# Side-chain swaps in a nanobody against ATP synthase subunit epsilon

The target is ATP synthase F1 subunit epsilon from Bacteroidota: MKLEIITPEQIVFSGEVSLVTVPGTKGRFTILEHHAPIISSLDAGIITYRVDGNDVNIQSGGGFLEMSNNLISIAVESIDE

The starting nanobody, numbered sequentially along its chain, is: QVQLVESGGGLVQPGGSLRLSCAASRSLSRFARMGWYRQAPGKERESVASHPLGGMPVYADSVKGRFTISRDNAKNTVYLQMNSLKPEDTAVYYCTTLERGADDLSWGQGTQVTVSS

Here is the predicted structure of the unmutated complex.
């Protein structure tokens, strides 16, 4: 599945992933391939995505996630470095 | 509850263009995301374009390069410019918004777009 993570200033990640785990407003949840369409606001916290079996963690300031057509779009207000 | 009113749908020939408008009853700055969904006959609703409050728009692969989402904050209006229209673009198009902190979309009533010769 394809993942795009953006901030107002940059594209943080764009590529193929096997999972994404996010800090949803009702708790952390994981999206796998062919998940039903979903939209959720995200709390500030760690976003995890898996590329070629390796997990990548980013700290974000919150935003939203939208999945449709096997594309996961995450827009966050900021990332911590 | 936000109210969303779409306009600009209609019948157009293949290769033609349409511009959809969506007037929101509240300032666009209240939404984390503004966008458009569509539903073709017999199909599930699908996201066509998604515009974060701060950031770049994201498009479905089937419309990249042909459709452009934009907004006019002064008019509280979101637009979808649809160029090079194809018969497979025939659908009801819905303006959609996500309020900050929400986990469900607000939907407009929809506007019919028909691409046929």
């Amino acid at each position: 599945m394809k993942l795009e993570i953006i901030t107002p200033e940059q594209i943080v990640f764009s590529g193929e992933v096997s999972l994404v785990t996010v800090p949803g407003t009702k708790g952390r949840f994981t999206i796998l391939e062919h998940h039903a369409p979903i939209i959720s606001s995200l709390d500030a916290g760690i976003i995890t995505y898996r590329v070629d079996g390796n997990d990548v963690n980013i700290q974000s300031g919150g935003g939203f996630l939208e999945m449709s057509n096997n594309l996961i779009s995450i827009a966050v207000e900021s990332i911590d470095e | 509850q936000v109210q969303l009113v779409e306009s600009g749908g209609g019948l157009v020939q293949p290769g033609g263009s349409l511009r959809l408008s969506c007037a929101a009853s509240r300032s666009l700055s209240r939404f984390a995301r503004m966008g458009w969904y569509r539903q073709a006959p017999g199909k599930e609703r699908e996201s066509v374009a998604s515009h974060p409050l701060g950031g770049m728009p994201v498009y479905a692969d089937s419309v990249k390069g042909r459709f452009t989402i934009s907004r006019d904050n002064a008019k509280n209006t979101v637009y979808l410019q649809m160029n090079s229209l194809k018969p497979e673009d025939t659908a009801v198009y819905y303006c959609t918004t996500l309020e900050r902190g929400a986990d469900d979309l607000s939907w407009g009533q929809g506007t019919q777009v028909t691409v046929s010769s």

All structures and binding effects described here are computed predictions, and none has been measured.

1. The predicted affinity of the S50N, L98M, D103W, L105G mutant falls far below that of the starting design. Before the swaps, binder S50 hydrogen-bonds to target E66, while in the CDR3 loop L98 rests against target I39 and F64, L105 against target I39, and D103 forms a salt bridge with target K26. The mutant has no reliable modelled placement, so its contacts are unknown. Losing a charge pair and a hydrophobic side chain is plausibly costly, but no single swap can be blamed. The starting design remains the incumbent, the best so far and the base for the next mutant.

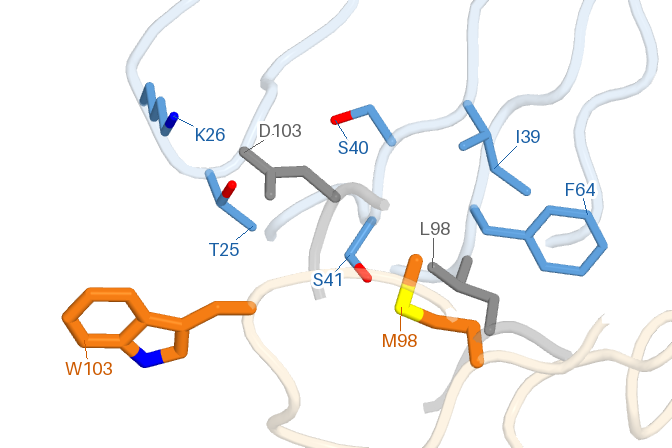
D103W and L98M are laid onto the earlier pose near target K26, I39 and F64, with old side chains gray, new ones orange and target residues blue. The close-ups each come from a single predicted structure, whose polar contacts are dashed; only those that persist from model to model count as bonds in the text.

2. The G54A form is predicted to perform better against the target than the incumbent. In the binder's CDR2 loop, G54 only grazes target T7 and P8, whereas alanine sets its methyl group against P8. Binder Y37 also settles against target E66. A proline ring offers a small nonpolar surface, which probably suits the added methyl. G54A is carried forward.

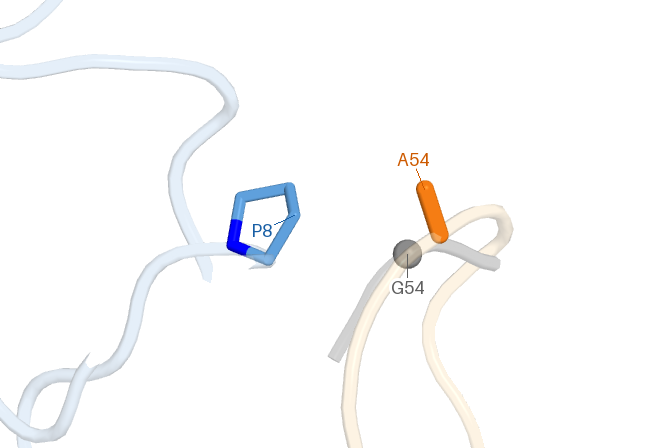
G54A is shown beside target P8.

3. Together, A32Y and A102Y render the binder less sticky toward the target in the prediction. Binder A32, in CDR1, hardly reaches target F64, while tyrosine there lies across target S41, G63 and F64. Binder position 102 keeps its backbone hydrogen bonds to target S41, and binder Y37 loses its packing against target E66. These contacts do not readily explain the decline, and they show that touching more of the target need not improve a design. The incumbent stays.

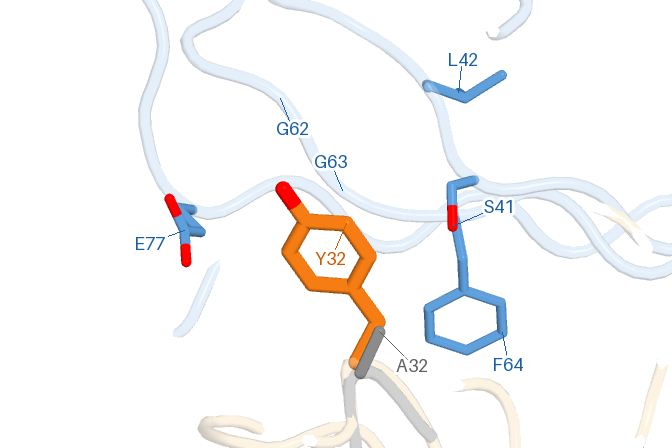
A32Y is shown with target S41, G62, G63, F64 and E77.

4. The combination of S50G, G55D, D103T and D104L is expected to weaken the complex greatly. Binder G55 and D104 only skim target P8 and I39, respectively, but the other swaps remove the hydroxyl that bonds to target E66 and the charge that pairs with target K26. No dependable bound structure emerges. The lost polar groups are a possible cause, though their effects cannot be separated from the rest. None of the swaps is kept.

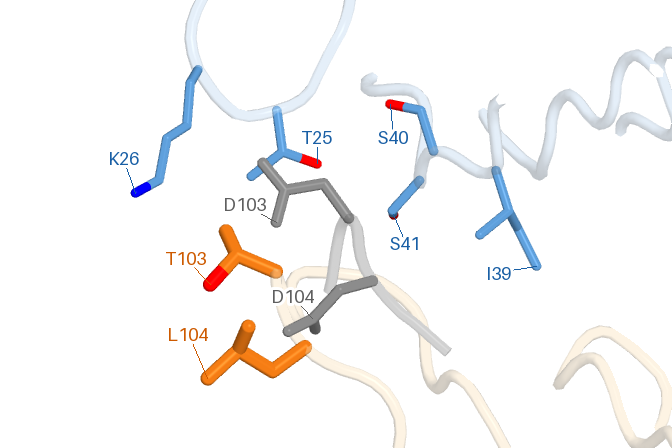
D103T and D104L are shown near target K26, I39 and S40.

5. With A32Y and V58I, computed affinity rises above the incumbent's. Tyrosine again replaces the marginal contact of binder A32 with a broad one, now spanning target S41, G62, G63 and F64. Glycines leave the backbone exposed, which can give a flat ring room to lie close. At binder position 58, valine's glancing contacts become firmer ones between isoleucine and target I6 and S73. Since A32Y also appears in the unsuccessful mutant 3, its partner swap evidently matters. Both swaps join G54A in the incumbent.

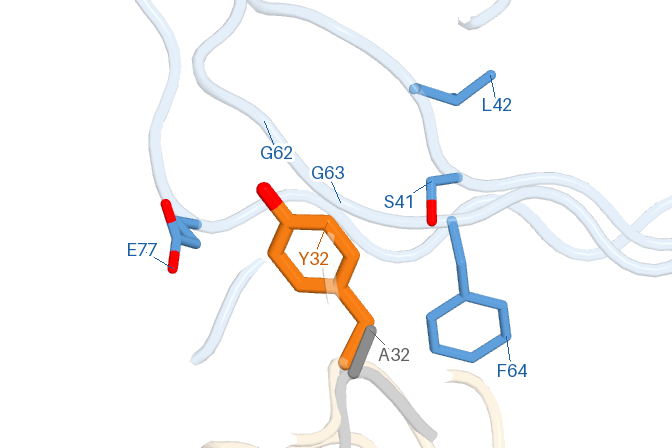
A32Y is shown among target S41, L42, G62, G63, F64 and E77.

6. Against the target, the A54G form is modelled as performing worse than the incumbent. Removing the binder's methyl group reduces a snug contact with target P8 to a faint one. This reversal agrees with mutant 2 and supports the inference that the small nonpolar contact is useful even with binder Y32 and I58 present. The binder keeps A54.

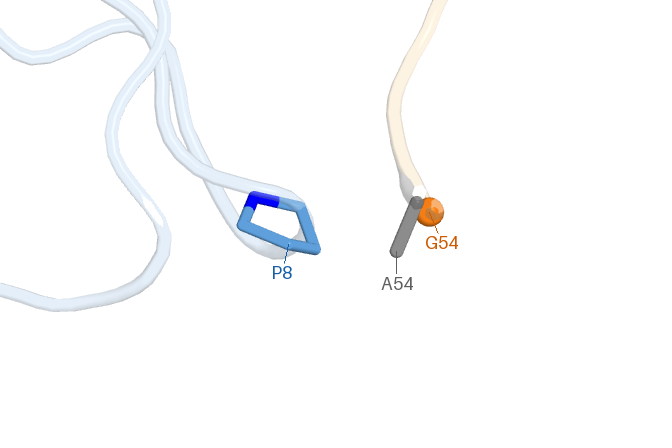
A54G is shown beside target P8.

7. G101S is predicted to make the binder far less sticky. The backbone hydrogen bond from this position to target S41 survives. Elsewhere, binder Y32 parts from target G62 and binder M56 from target I11, while binder D103 gains packing against target K26. These shifts seem modest for so large a loss. Glycine can adopt backbone angles and fit spaces that serine finds difficult, so the loop may depend on that freedom. The binder retains G101.

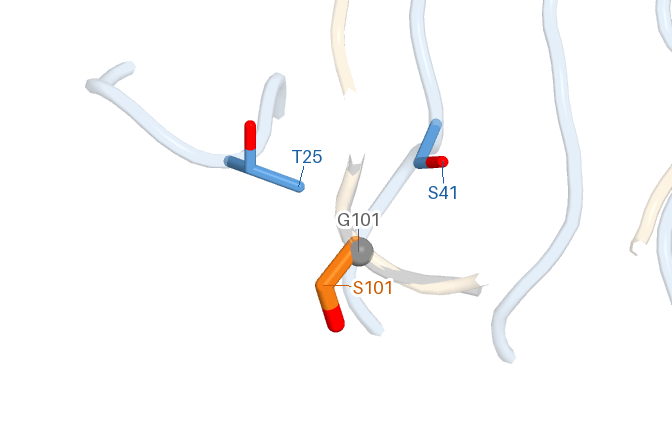
G101S is shown with target T25 and S41.

8. Note that S50K, L98Y, R100S and L105N are together expected to weaken the complex severely. In the incumbent, binder S50 bonds to target E66, binder R100 pairs with target E77, and both leucines lean on target I39. The mutant cannot be placed on the target with any certainty. It gives up a salt bridge and puts more polar groups at positions that faced a hydrophobic patch, either of which could hurt. The incumbent is unchanged.

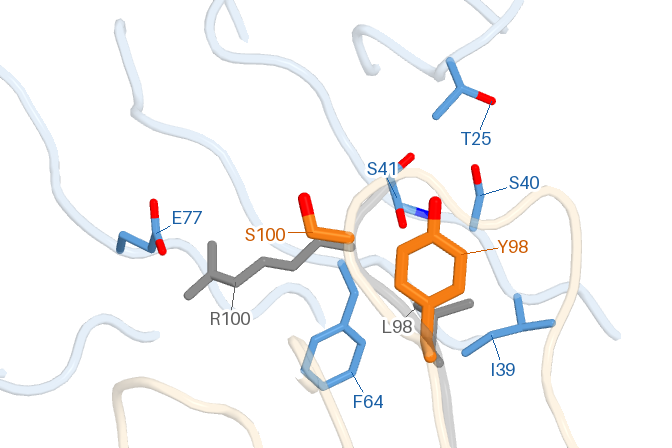
L98Y and R100S are laid onto the earlier pose near target I39, F64 and E77.

9. The Y32S, G55L mutant's predicted affinity drops sharply. Serine is too small to cover the surface that binder Y32 occupies on target S41, G62, G63 and F64, and leucine adds bulk where binder G55 just brushes target P8. Without a trustworthy model of the complex, lost ring contact and a disturbed CDR2 loop both remain possible explanations. Neither swap is kept.

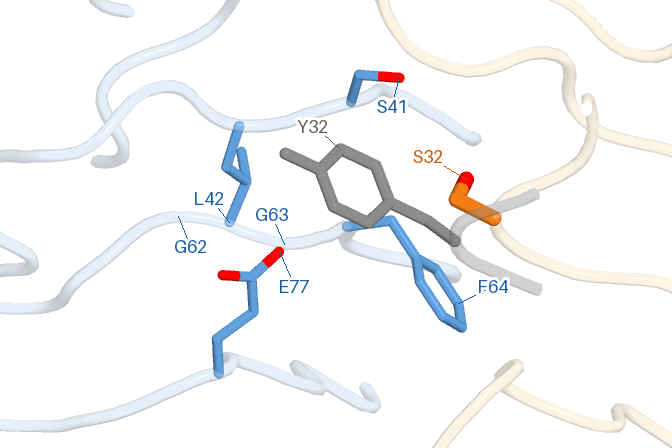
Y32S is shown with target S41, G62, G63 and F64.

10. The form carrying S50T and P52V is computed to perform worse than the incumbent. Threonine has a hydroxyl, yet it does not maintain binder S50's hydrogen bond to target E66. Valine keeps binder P52's contact with target F64 but not with A75. New contacts appear, including binder L53 on target P8, while others go, including binder Y37's packing on target E66 and binder E46's hydrogen bond to target N69. Even swaps of similar size can apparently rearrange an interface. Both are dropped.

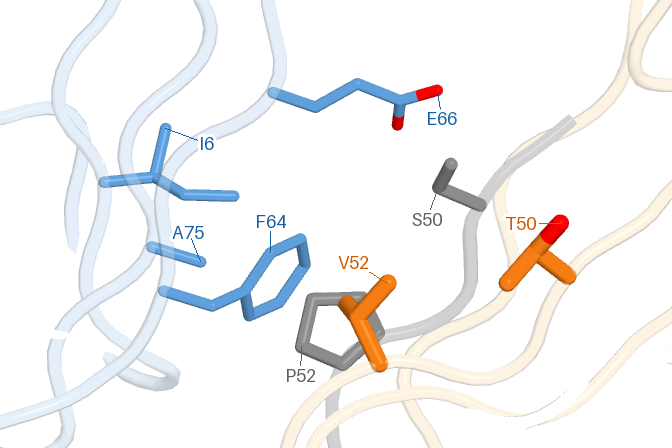
P52V and S50T are shown with target I6, F64, E66 and A75.

11. M56H leaves the binder less sticky in the prediction. Binder M56 nestles against target I6 and I11, whereas histidine makes only light contact with target I6, T7 and P8. Binder Y32 also loses touch with target G62. A flexible, nonpolar methionine probably fits these isoleucines better than a rigid, more polar ring does. The incumbent keeps M56.

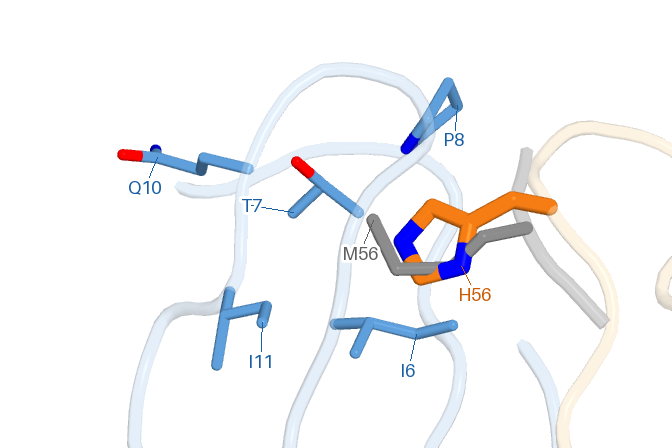
M56H is shown with target I6, T7, P8 and I11.

12. Y32G with L105F is expected to give a much weaker complex. The first swap strips away the binder ring that covers target S41 and G62 through F64, and the second enlarges the side chain that meets target I39. No convincing bound arrangement is found. The result resembles mutant 9, which also lacks the tyrosine, but in each case another swap could share the blame. The incumbent stands.

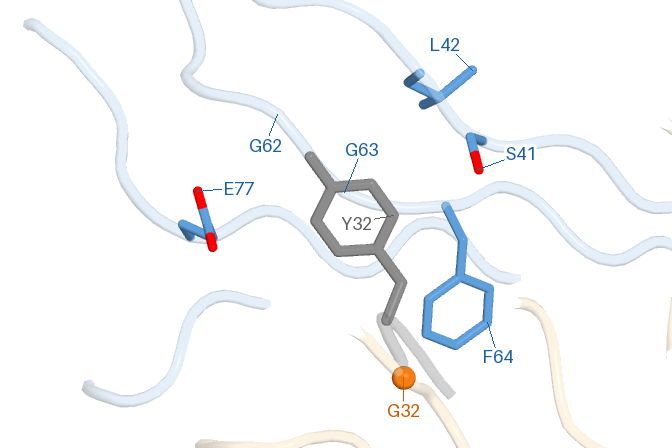
Y32G is laid onto the earlier pose near target S41, G62, G63 and F64.

13. For the A54L, I58W, L98T, R100L mutant, modelled affinity decreases steeply. Larger side chains replace binder A54, which sits on target P8, and binder I58, which sits on target I6 and S73. The binder also loses a leucine against target I39 and F64 and the charge that pairs with target E77. Crowding and lost contacts are both plausible, but the mutant's position on the target is too uncertain to tell. All four swaps are discarded.

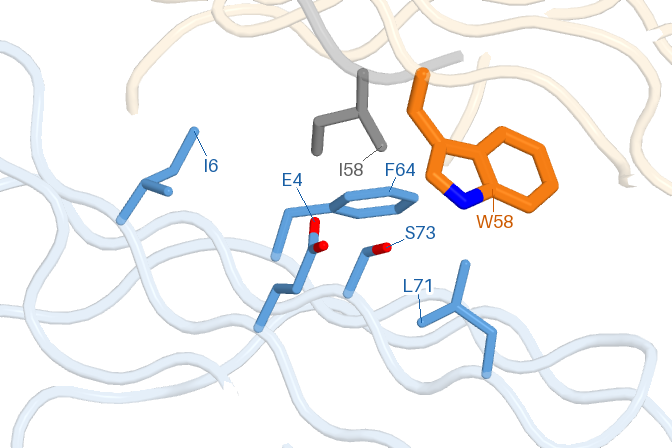
I58W is shown with target E4, I6, L71 and S73.

14. The A102G, D103P form is predicted to fare far worse than the incumbent. Binder D103 has a salt bridge to target K26 and lies against target S40, whereas proline scarcely reaches K26. Binder position 102 keeps some hydrogen bonding to target S41 but loses the backbone-to-backbone link, and binder G101 loses its bond to that same serine. Glycine loosens a backbone and proline restricts it, so the pair may reshape the loop as well as removing a charge. Neither is carried forward.

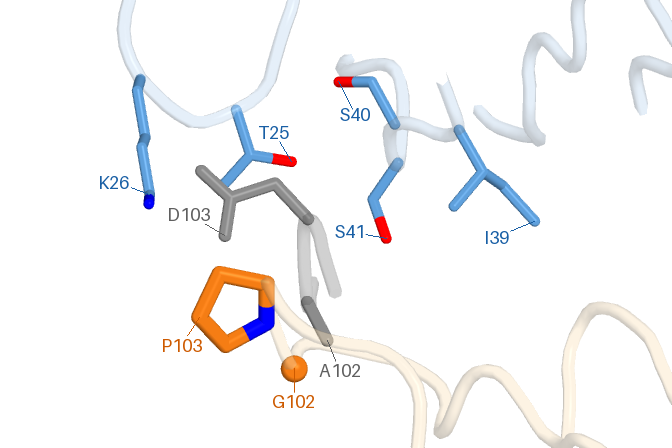
D103P and A102G are shown with target K26, S40 and S41.

15. In combination, R33K, P52I, G55S and A102Y are predicted to render the binder stickier. Binder K33 preserves arginine's salt bridge to target E66 and its contact with target F64. Binder I52 touches target F64 but gives up A75, and binder S55 has no lasting target contact. Binder Y102 keeps the hydrogen bonds to target S41, which use its backbone. Elsewhere, binder L53 gains contact with target P8 and A75, and binder Y32 with target E77, while binder framework residues Y37, E46 and S47 lose some interactions with target E66 and N69. A better seating of the loops may explain the gain, but no swap earns individual credit. All four enter the incumbent.

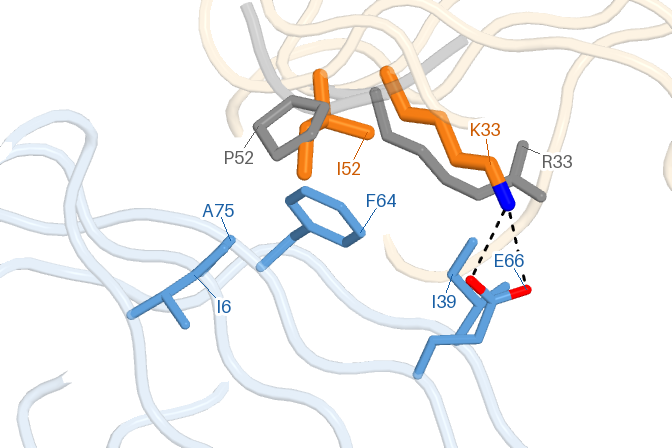
R33K and P52I are shown with target I39, F64, E66 and A75.

16. Y32V is expected to weaken the complex greatly. Valine still meets target G63 and F64 but falls short of target S41 and E77, which tyrosine reaches. Binder E99 also loses a backbone hydrogen bond to target S41, and new contacts from binder L53 and L98 do not compensate. This lone swap isolates position 32 and suggests that, in this setting, tyrosine's reach supplies something a small hydrophobic side chain cannot. The binder keeps Y32.

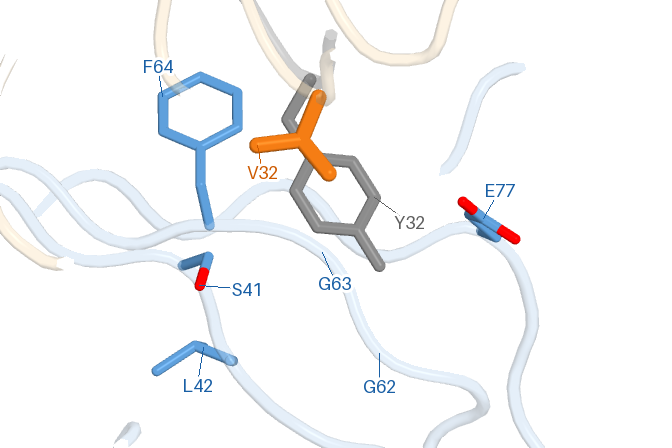
Y32V is shown with target S41, G63, F64 and E77.

The best design overall is mutant 15, which carries A32Y, R33K, P52I, G54A, G55S, V58I and A102Y. It is predicted to bind far better than the starting nanobody, and its interface is modelled with confidence.

Its sequence is: QVQLVESGGGLVQPGGSLRLSCAASRSLSRFYKMGWYRQAPGKERESVASHILASMPIYADSVKGRFTISRDNAKNTVYLQMNSLKPEDTAVYYCTTLERGYDDLSWGQGTQVTVSS

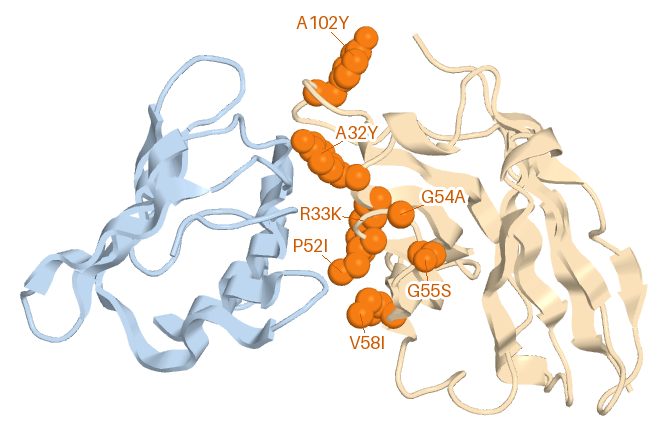
The whole final complex is shown with the target pale blue, the binder pale orange and the side chains that differ from the start as orange spheres.

Against this target, the predictions favor a binder that surrounds target F64 and I39 with largely nonpolar contacts, supplied here by binder Y32, I52, L98 and L105. Tyrosine at 32 has the most direct support, although its introduction succeeds with one partner swap and fails with another. Near target I6, P8 and I11, single swaps favor alanine over glycine at binder position 54 and methionine over histidine at 56. Binder L53 adds nonpolar contact with target P8, A75 and V76.

The favored design also pairs binder K33 with target E66, binder R100 with target E77, and binder D103 with target K26, though none of these charges is tested alone. Its CDR3 backbone holds target S41 through binder positions 99, 101 and 102. Glycine is strongly preferred to serine at 101, while alanine and tyrosine both preserve the bonds at 102.

The predictions argue against shrinking binder Y32, adding a side chain at binder G101, or combining glycine at 102 with proline at 103. They also suggest caution with grouped swaps that replace binder S50, the CDR3 leucines or the CDR3 salt bridges, since every such mutant fares worse.